Editing a nanobody against a DUF86 domain-containing protein

The target was a DUF86 domain-containing protein from Planctomycetota: MRRDPDRDDGAYLWDMLRHAEELVRIAGSRTIEDLKSDRIFRLAVERLIEIIGEASRSVGDETRRRHANIQWRAIEAQRHVLAHEYGDIDVHKIWRVVTTHVPELIEQLRPIVPDPPPDPLPEE

The starting nanobody was: EVQLQASGGGLVQAGGSLRLSCAASGSGSIIFAMAWYRQSPGKERELVAKSAFGRTEYADSVKGRFTISNDAAKNTVDLQMNSLKPEDTAVYYCNAEYYDVTPDYLERVEVWGQGTQVTVSS

In silico complex, binder last:
């Protein structure tokens, strides 16, 4: 199937939005202490951050310029805070992503994400 | 489920200062924006200051005189009002935006506190 850049970018934006919303949903009434003490919750958060960043990398340069209010480089770089480090600093960075950066991304994406994409497109 | 409690209003002479405080209660909610609005008699409610996503914005009429500050650990937002003018007389309302979360959905919610009267005499 031939790649359509406008349709492909729409699907990636939709992916970013859906996984960002899922991240806020699972973090719901949780606290930073849950992120420290619940390993399964922490792994789910980390995986969702990684998925959002991977989808962001796939969005084309023209779409990024059209929506420059979205901090594309910061979103891609967020997955790098997932390096396995000891200490509370990494947990605080992750929690800031969950409570500040992901909510901002959701609000930036909702007005520009099309209705659910048509059939999923193959990825390289 | 988030409730807002505002305080700090009152009567002050022109040129004076007041500090409004708004505290949010409701465990586990992710509050991403808190703001102050005001409403004078006969006028529509207008935004005064907003703190969202680590950034602030102000109405032109209060820039340089009012400062909004957010304490995420306490879920509070304060409005420091300096160099007050009679036209700042209004009922001030705090506002918060957050996600109400269930296992099945995410709902964006906006809530308002009770108003607090600020009166600036000349």
């Amino acid at each position: 199937m031939r790649r359509d850049p406008d349709r492909d970018d729409g699907a990636y934006l939709w992916d970013m939005l859906r996984h960002a919303e899922e991240l806020v949903r699972i973090a719901g009434s949780r606290t930073i202490e849950d992120l420290k003490s619940d390993r399964i919750f922490r792994l789910a958060v980390e995986r969702l951050i990684e998925i959002i960043g991977e989808a962001s990398r796939s969005v084309g340069d023209e779409t990024r310029r059209r929506h420059a209010n979205i901090q594309w480089r910061a979103i891609e770089a967020q997955r790098h805070v997932l390096a396995h480090e000891y200490g509370d600093i990494d947990v605080h960075k992750i929690w800031r992503v969950v409570t500040t950066h992901v909510p901002e991304l959701i609000e930036q994406l909702r007005p520009i994400v099309p209705d659910p994409p048509p059939d999923p497109l193959p990825e390289e | 489920e988030v409730q807002l409690q505002a305080s700090g209003g009152g009567l002050v002479q022109a040129g004076g200062s007041l500090r409004l405080s708004c505290a949010a209660s409701g465990s586990g909610s992710i509050i991403f924006a808190m703001a102050w609005y005001r409403q004078s008699p006969g006028k529509e409610r207008e935004l005064v200051a907003k703190s969202a996503f680590g950034r602030t914005e102000y109405a032109d009429s209060v820039k340089g005189r009012f400062t909004i500050s957010n304490d995420a650990a306490k879920n509070t937002v304060d409005l420091q009002m300096n160099s007050l003018k009679p036209e700042d007389t209004a009922v001030y309302y705090c506002n918060a935006e957050y996600y109400d979360v269930t296992p099945d959905y995410l709902e964006r919610v906006e809530v308002w506190g009770q108003g607090t009267q600020v009166t600036v005499s000349s």

All the structures and outcomes here came from computational predictions of the interface, and none was measured.

Round one made three replacements in the binder, Phe32Tyr+Val101Ile+Leu106Ile, with each chain numbered sequentially. The bottom line was poorer predicted binding. In the starting design, Phe32 in CDR1 had rested on target Pro103, while in CDR3 Val101 lay against target Arg25 and Leu106 against target Glu21 and Val24. The variant could not be placed reliably on the target. An added hydroxyl, an extra carbon and a shifted branch are modest changes, so the fit may have been sensitive to shape, though no one replacement could be blamed. The starting design remained the incumbent, the best so far.

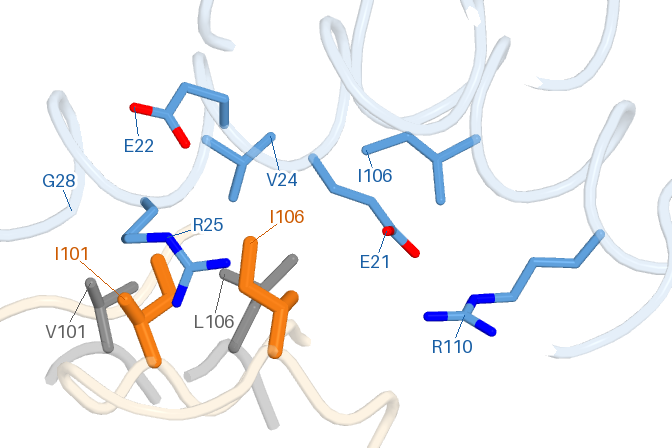
Leu106Ile and Val101Ile are shown near target Glu21, Val24 and Arg25, with old side chains gray, new ones orange and target residues blue. Dashes in these pictures mark polar contacts in a single prediction; some don't hold up in repeat predictions, and the text doesn't count them.

Round two put Gly28Asn+Phe53Arg+Arg55Lys into the binder, which greatly weakened modelled binding. Binder Gly28 had only grazed the target, but in CDR2 Phe53 had covered target Pro103, Glu104 and Glu107, and Arg55 had formed a salt bridge with target Glu104. No dependable pose emerged afterward. Extra positive charge might seem to suit those glutamates, but it may have been a poor exchange for an aromatic ring lying against proline.

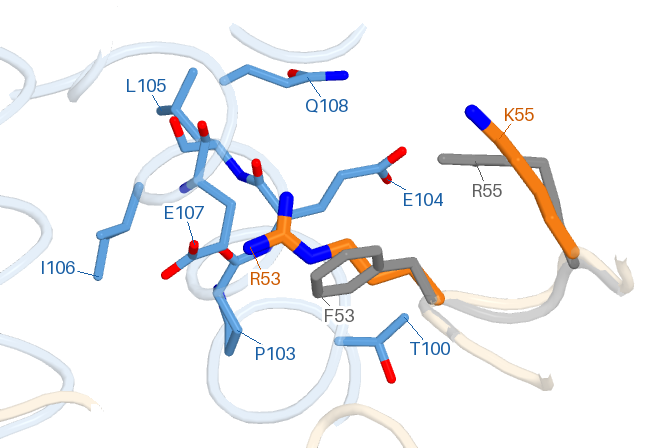
Phe53Arg and Arg55Lys are overlaid on the earlier pose beside target Pro103, Glu104 and Glu107.

In round three, the Arg108Trp variant was set against the incumbent, and its predicted binding was far inferior. Arg108, in the binder's CDR3, had both leaned on target Glu107 and made a salt bridge to it. Tryptophan offers plenty of surface but no positive charge, and losing that pairing was a plausible reason why the binder's position became uncertain.

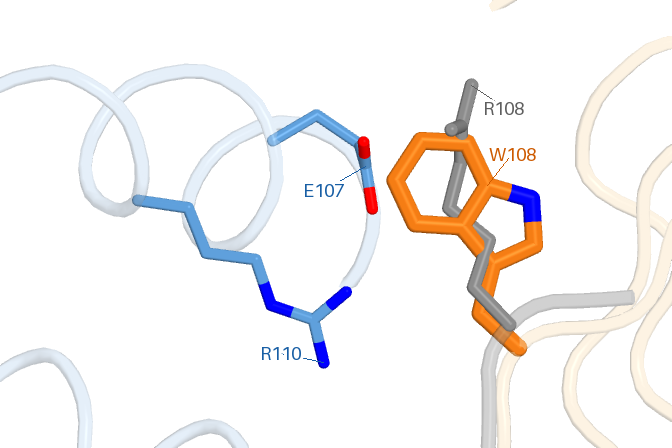
Arg108Trp is laid onto the earlier pose with target Glu107 and Arg110.

Round four added Thr102Ile to the binder, and binding was predicted to be tighter. This CDR3 position only brushed target Arg25, both before and after. Isoleucine is larger and more hydrophobic than threonine, but the contacts did not explain the gain. The variant became the incumbent.

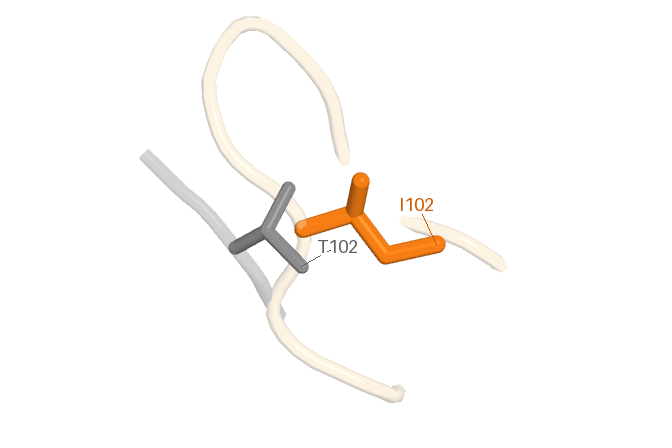
Thr102Ile is shown with the old binder laid onto the new pose and no target residue close enough to draw.

Edited by Leu106Met in round five, the binder was expected to bind less strongly. Leu106 had been touching target Glu21, Val24 and Arg25. The longer, more flexible methionine kept Glu21 and Val24, reached target Ile106 and gained a backbone hydrogen bond to target Arg110, but it let go of Arg25. Perhaps the new contacts did not repay that loss. Leucine stayed.

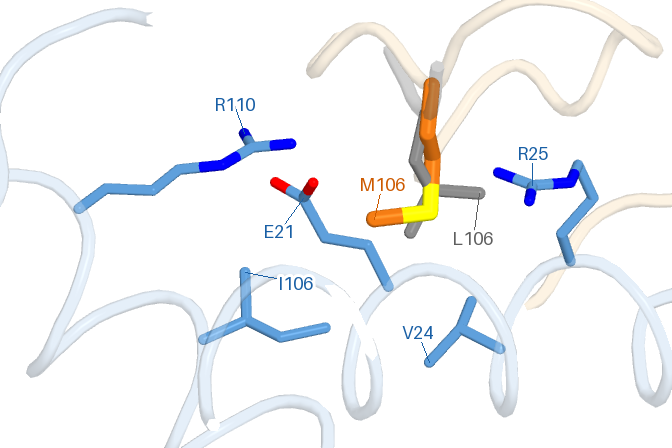
Leu106Met appears among target Glu21, Val24, Arg25, Ile106 and Arg110.

For round six, the verdict on Tyr99Pro was much poorer computed binding. Binder Tyr99, in CDR3, had nestled against target Val24, Pro103 and Ile106 while hydrogen bonding to target Glu107. Tyrosine suits such a hydrophobic patch with a polar rim. Proline lacks both the aromatic ring and the hydroxyl, and it constrains the backbone, any of which could explain why no convincing complex remained.

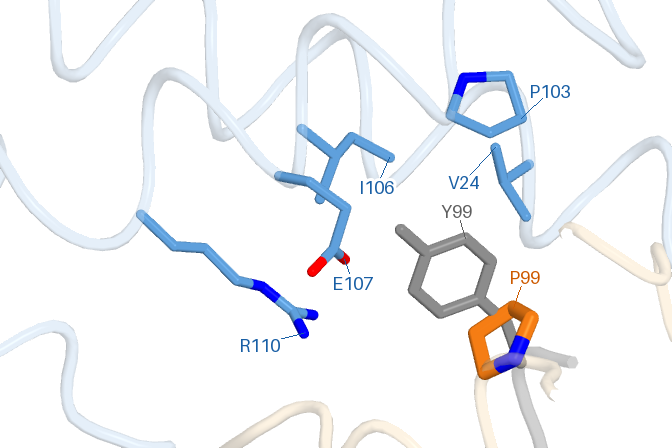
Tyr99Pro is superimposed on the earlier pose near target Val24, Pro103, Ile106 and Glu107.

Round seven brought Asp104Tyr+Leu106Asp+Arg108His into CDR3 and sharply weakened predicted binding. Binder Asp104 had scarcely met target Arg25, whereas the other two positions were well engaged. Aspartate at 106 would bring a negative charge toward target Glu21 and Val24, and a short, mostly neutral histidine would struggle to keep the salt bridge to target Glu107. Both were only likely causes, since the variant's placement was unreliable.

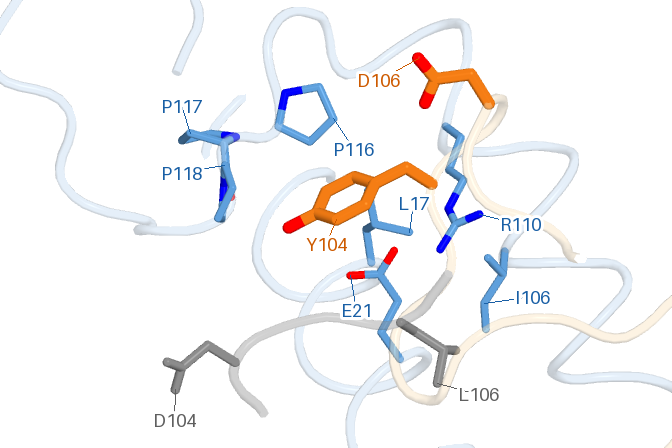
Leu106Asp and Asp104Tyr are overlaid on the earlier pose with target residues including Leu17, Glu21, Ile106 and Arg110.

In round eight, Ser29Asn+Phe53Pro+Arg108Tyr was compared with the incumbent, and its modelled binding proved far inferior. Binder Ser29 had made only glancing contact with target Gly28. The other replacements removed both the aromatic ring over target Pro103 and the charge paired with target Glu107. Either loss might have left the binder without a settled position.

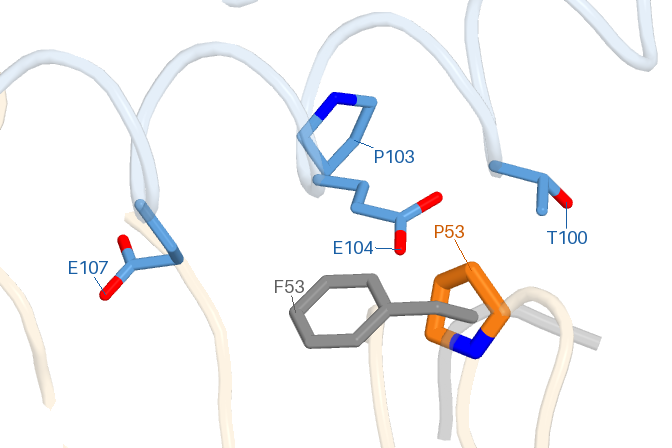
Phe53Pro is laid onto the earlier pose beside target Pro103, Glu104 and Glu107.

Adding Gly28Asn+Ile102Thr+Leu106Met in round nine was predicted to tighten binding. Binder Asn28 skimmed target Gly28 and Ser29 much as glycine had, and the restored Thr102 still only brushed target Arg25. This time Met106 reached target Ile106 while keeping Glu21, Val24 and Arg25, and binder Val101 gained contact with target Gly28. Methionine had hurt on its own, so its value seemed to depend on its surroundings, perhaps on how the loop sat. All three replacements went into the new incumbent.

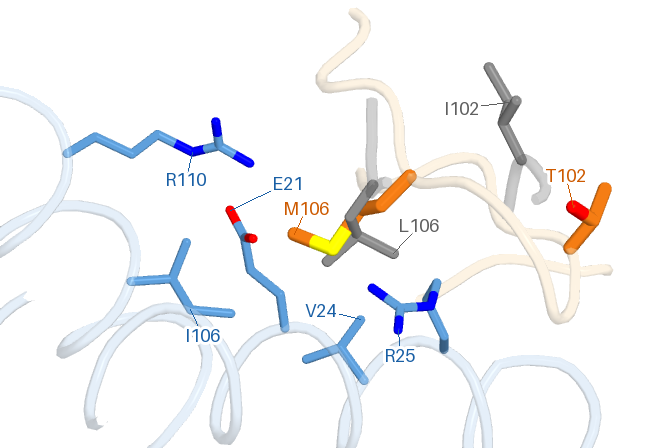
Leu106Met and Ile102Thr are shown with target Glu21, Val24, Arg25, Ile106 and Arg110.

With Val101Thr in round ten, the binder was expected to bind far less strongly. Val101 had sat against target Arg25 and Gly28, and the variant had no trustworthy pose. Threonine has nearly the shape of valine but trades a methyl for a hydroxyl. That polarity may have been costly in this particular version of the binder, though the contacts did not explain so large a drop.

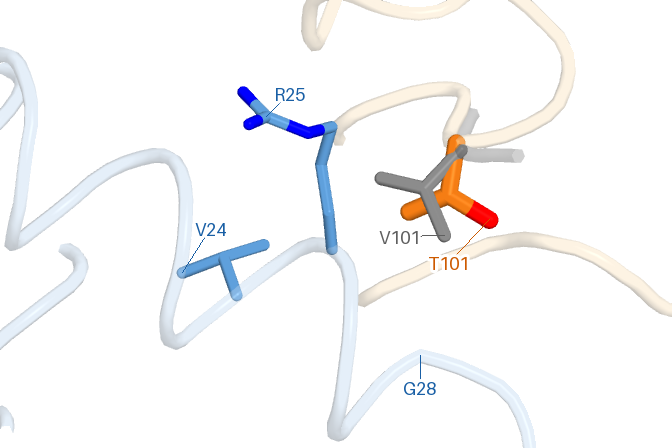
Val101Thr is superimposed on the earlier pose near target Val24, Arg25 and Gly28.

Round eleven tried Phe53Leu+Tyr105Phe+Arg108Asp, and the upshot was much poorer predicted binding. Binder Tyr105 had hardly reached target Arg25. Leucine at 53 kept a hydrophobic side chain but gave up the flat ring, and aspartate at 108 reversed the charge that had faced target Glu107. Repulsion was a reasonable suspicion, although the complex was too uncertain to show it.

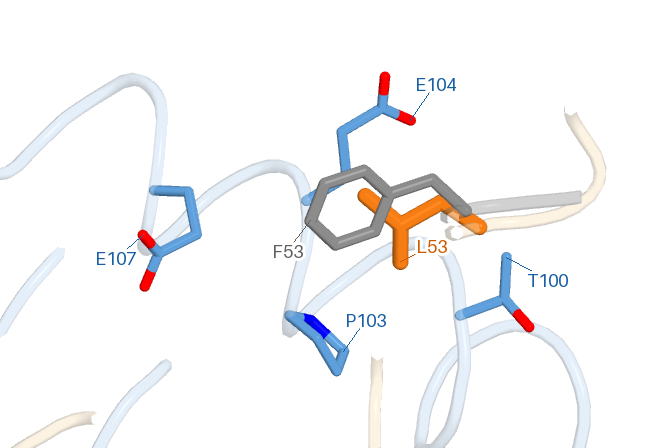
Phe53Leu is overlaid on the earlier pose with target Pro103, Glu104 and Glu107.

Round twelve introduced Ala33Ser+Glu97Leu+Val101Thr, which strengthened modelled binding. Binder positions 33 in CDR1 and 97 in CDR3 had no lasting contact with the target before or after. Thr101 kept target Arg25 and Gly28 and added Val24, while binder Arg108 came near the like charge of target Arg110. The threonine that had done so badly alone was now accommodated, which suggested that one or both companions had helped arrange the loops. This variant took over as the incumbent.

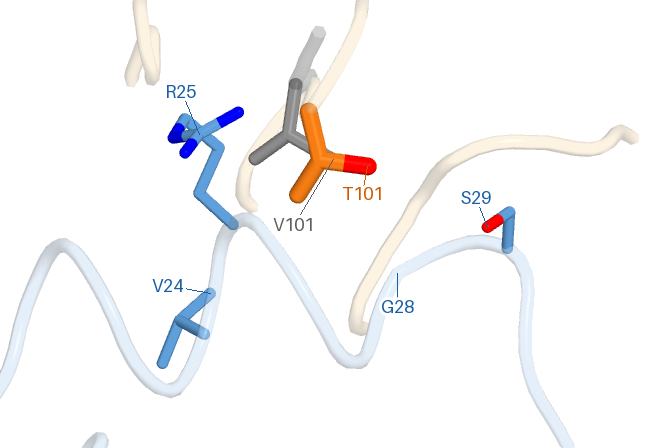
Val101Thr appears beside target Val24, Arg25, Gly28 and Ser29.

In round thirteen, Asp100Arg was set against the incumbent, and predicted binding was about the same. Neither side chain at this CDR3 position engaged the target steadily. Elsewhere, binder Asn28 settled onto target Ser29, and Met106 regained target Arg25, a contact missing in the incumbent. Meanwhile, target Gly28 lost its backbone hydrogen bond with binder Ser29 and its packing with binder Ile30 and Thr101. These shifts may have cancelled out, and the replacement was not kept.

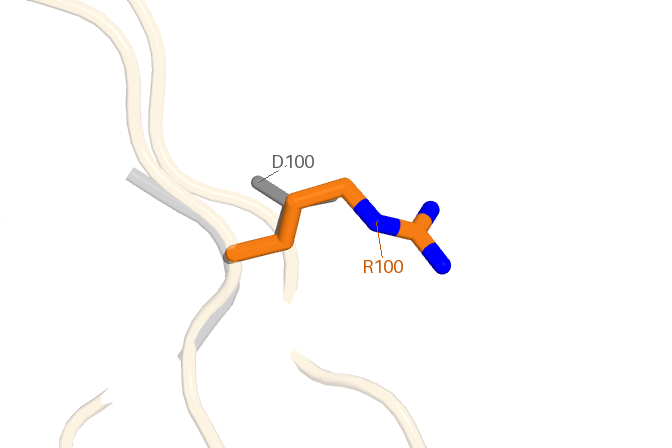
Asp100Arg is shown with no target residue near enough to draw.

Adding Ile30Leu+Phe53Val+Tyr99Val in round fourteen made computed binding far weaker. Binder Ile30, in CDR1, had fitted against target Val24, Ala27 and Gly28. Phe53 and Tyr99 had both pressed on target Pro103, with Tyr99 also hydrogen bonding to that proline's backbone and to target Glu107. Valines have neither the reach of those rings nor a hydroxyl, which probably contributed to the lack of a well-defined complex.

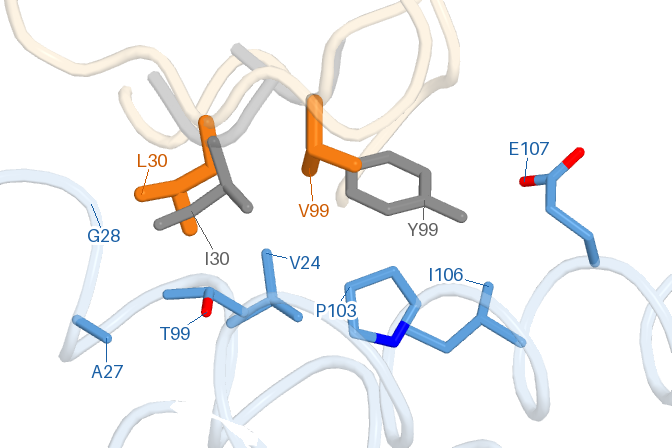
Ile30Leu and Tyr99Val are laid onto the earlier pose near target Val24, Ala27, Gly28, Pro103 and Glu107.

Given Thr56Ile in round fifteen, the binder was expected to bind about as strongly as before. This CDR2 position made no consistent contact with either side chain, so the added hydrophobic surface presumably had nothing on the target to meet. The incumbent kept its threonine.

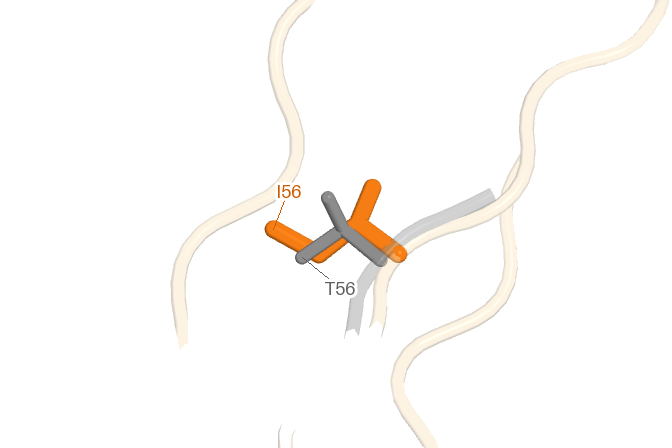
Thr56Ile is shown with the target too distant to draw.

In round sixteen, the bottom line on Asp100Arg+Val109Leu was improved predicted binding. Neither CDR3 position held a steady contact before or after, but binder Met106 again picked up target Arg25, now without the losses around target Gly28. Asp100Arg alone had made little difference to the same incumbent, so the gain pointed to Val109Leu, by itself or together with the arginine, perhaps acting through the shape of the loop. Both replacements were carried forward.

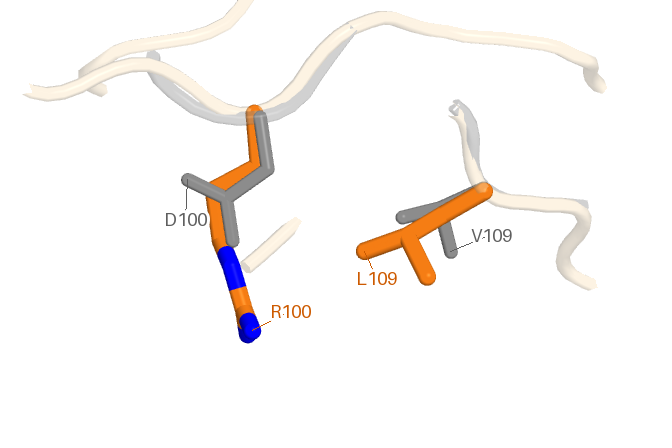
Asp100Arg and Val109Leu appear with no target residue close enough to include.

Round seventeen placed Arg108Ser in the binder and greatly weakened modelled binding. Arg108 had kept its packing and salt bridge with target Glu107 despite the nearby positive charge of target Arg110. Small, neutral serine would relieve any repulsion but forfeit the bridge, and the variant could not be positioned with confidence. The attraction apparently mattered more.

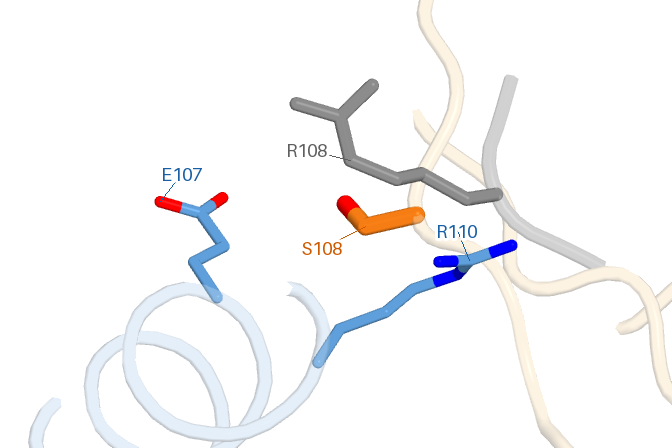
Arg108Ser is shown with target Glu107 and Arg110.

In round eighteen, Phe32Val+Thr102His+Tyr105Trp faced the incumbent, and its predicted binding was far inferior. Binder Phe32 had lain against target Pro103 and Glu107, while Thr102 and Tyr105 only grazed target Arg25. Shrinking the first could have left a gap, and enlarging the others could have disturbed CDR3, but there was no reliable pose to help separate these possibilities.

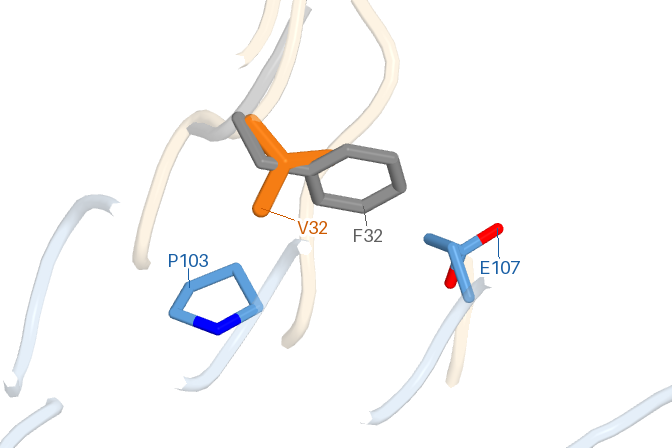
Phe32Val is overlaid on the earlier pose beside target Pro103 and Glu107.

The best design overall was therefore the one from round sixteen, which differed from the start by Gly28Asn+Ala33Ser+Glu97Leu+Asp100Arg+Val101Thr+Leu106Met+Val109Leu. Its interface was modelled with confidence, and its predicted binding was far better than that of the starting nanobody. Its sequence was: EVQLQASGGGLVQAGGSLRLSCAASGSNSIIFSMAWYRQSPGKERELVAKSAFGRTEYADSVKGRFTISNDAAKNTVDLQMNSLKPEDTAVYYCNALYYRTTPDYMERLEVWGQGTQVTVSS

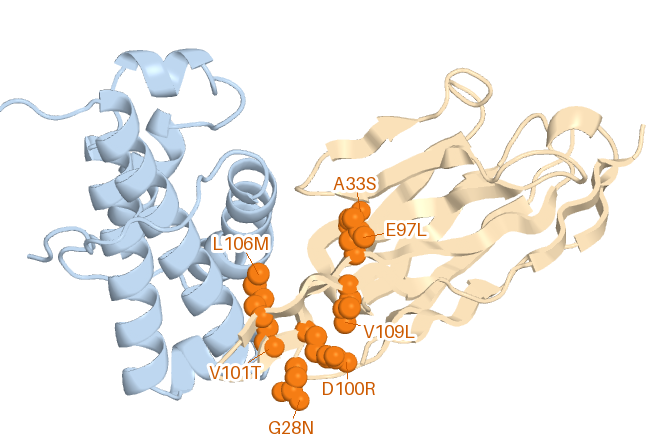
The whole final complex is shown with the target pale blue, the binder pale orange and the side chains that differ from the start as orange spheres.

So what did this target want from a binder? The predictions favored aromatic rings at binder positions 32, 53 and 99, gathered around target Pro103, with Tyr99 also supplying hydrogen bonds. Beside them, they favored binder Arg108 paired with target Glu107 and binder Arg55 paired with target Glu104. The case was firmest for Tyr99 and Arg108, which were replaced singly, whereas the others changed only in combinations.

Along the target stretch from Glu21 to Gly28, the predictions favored hydrophobic side chains at binder positions 30 and 106 and a small branched one at 101. Backbone hydrogen bonds completed that side, joining binder Asn28 and Ser29 to target Gly28, and binder Pro103 to target Arg25. Met106 and Thr101 were favored only in the company of other replacements, and positions with no steady target contact could still matter. What the predictions advised against was removing the central rings, putting proline at binder position 99 or giving up the positive charge at 108, and, less certainly, placing an acid at 106 next to target Glu21.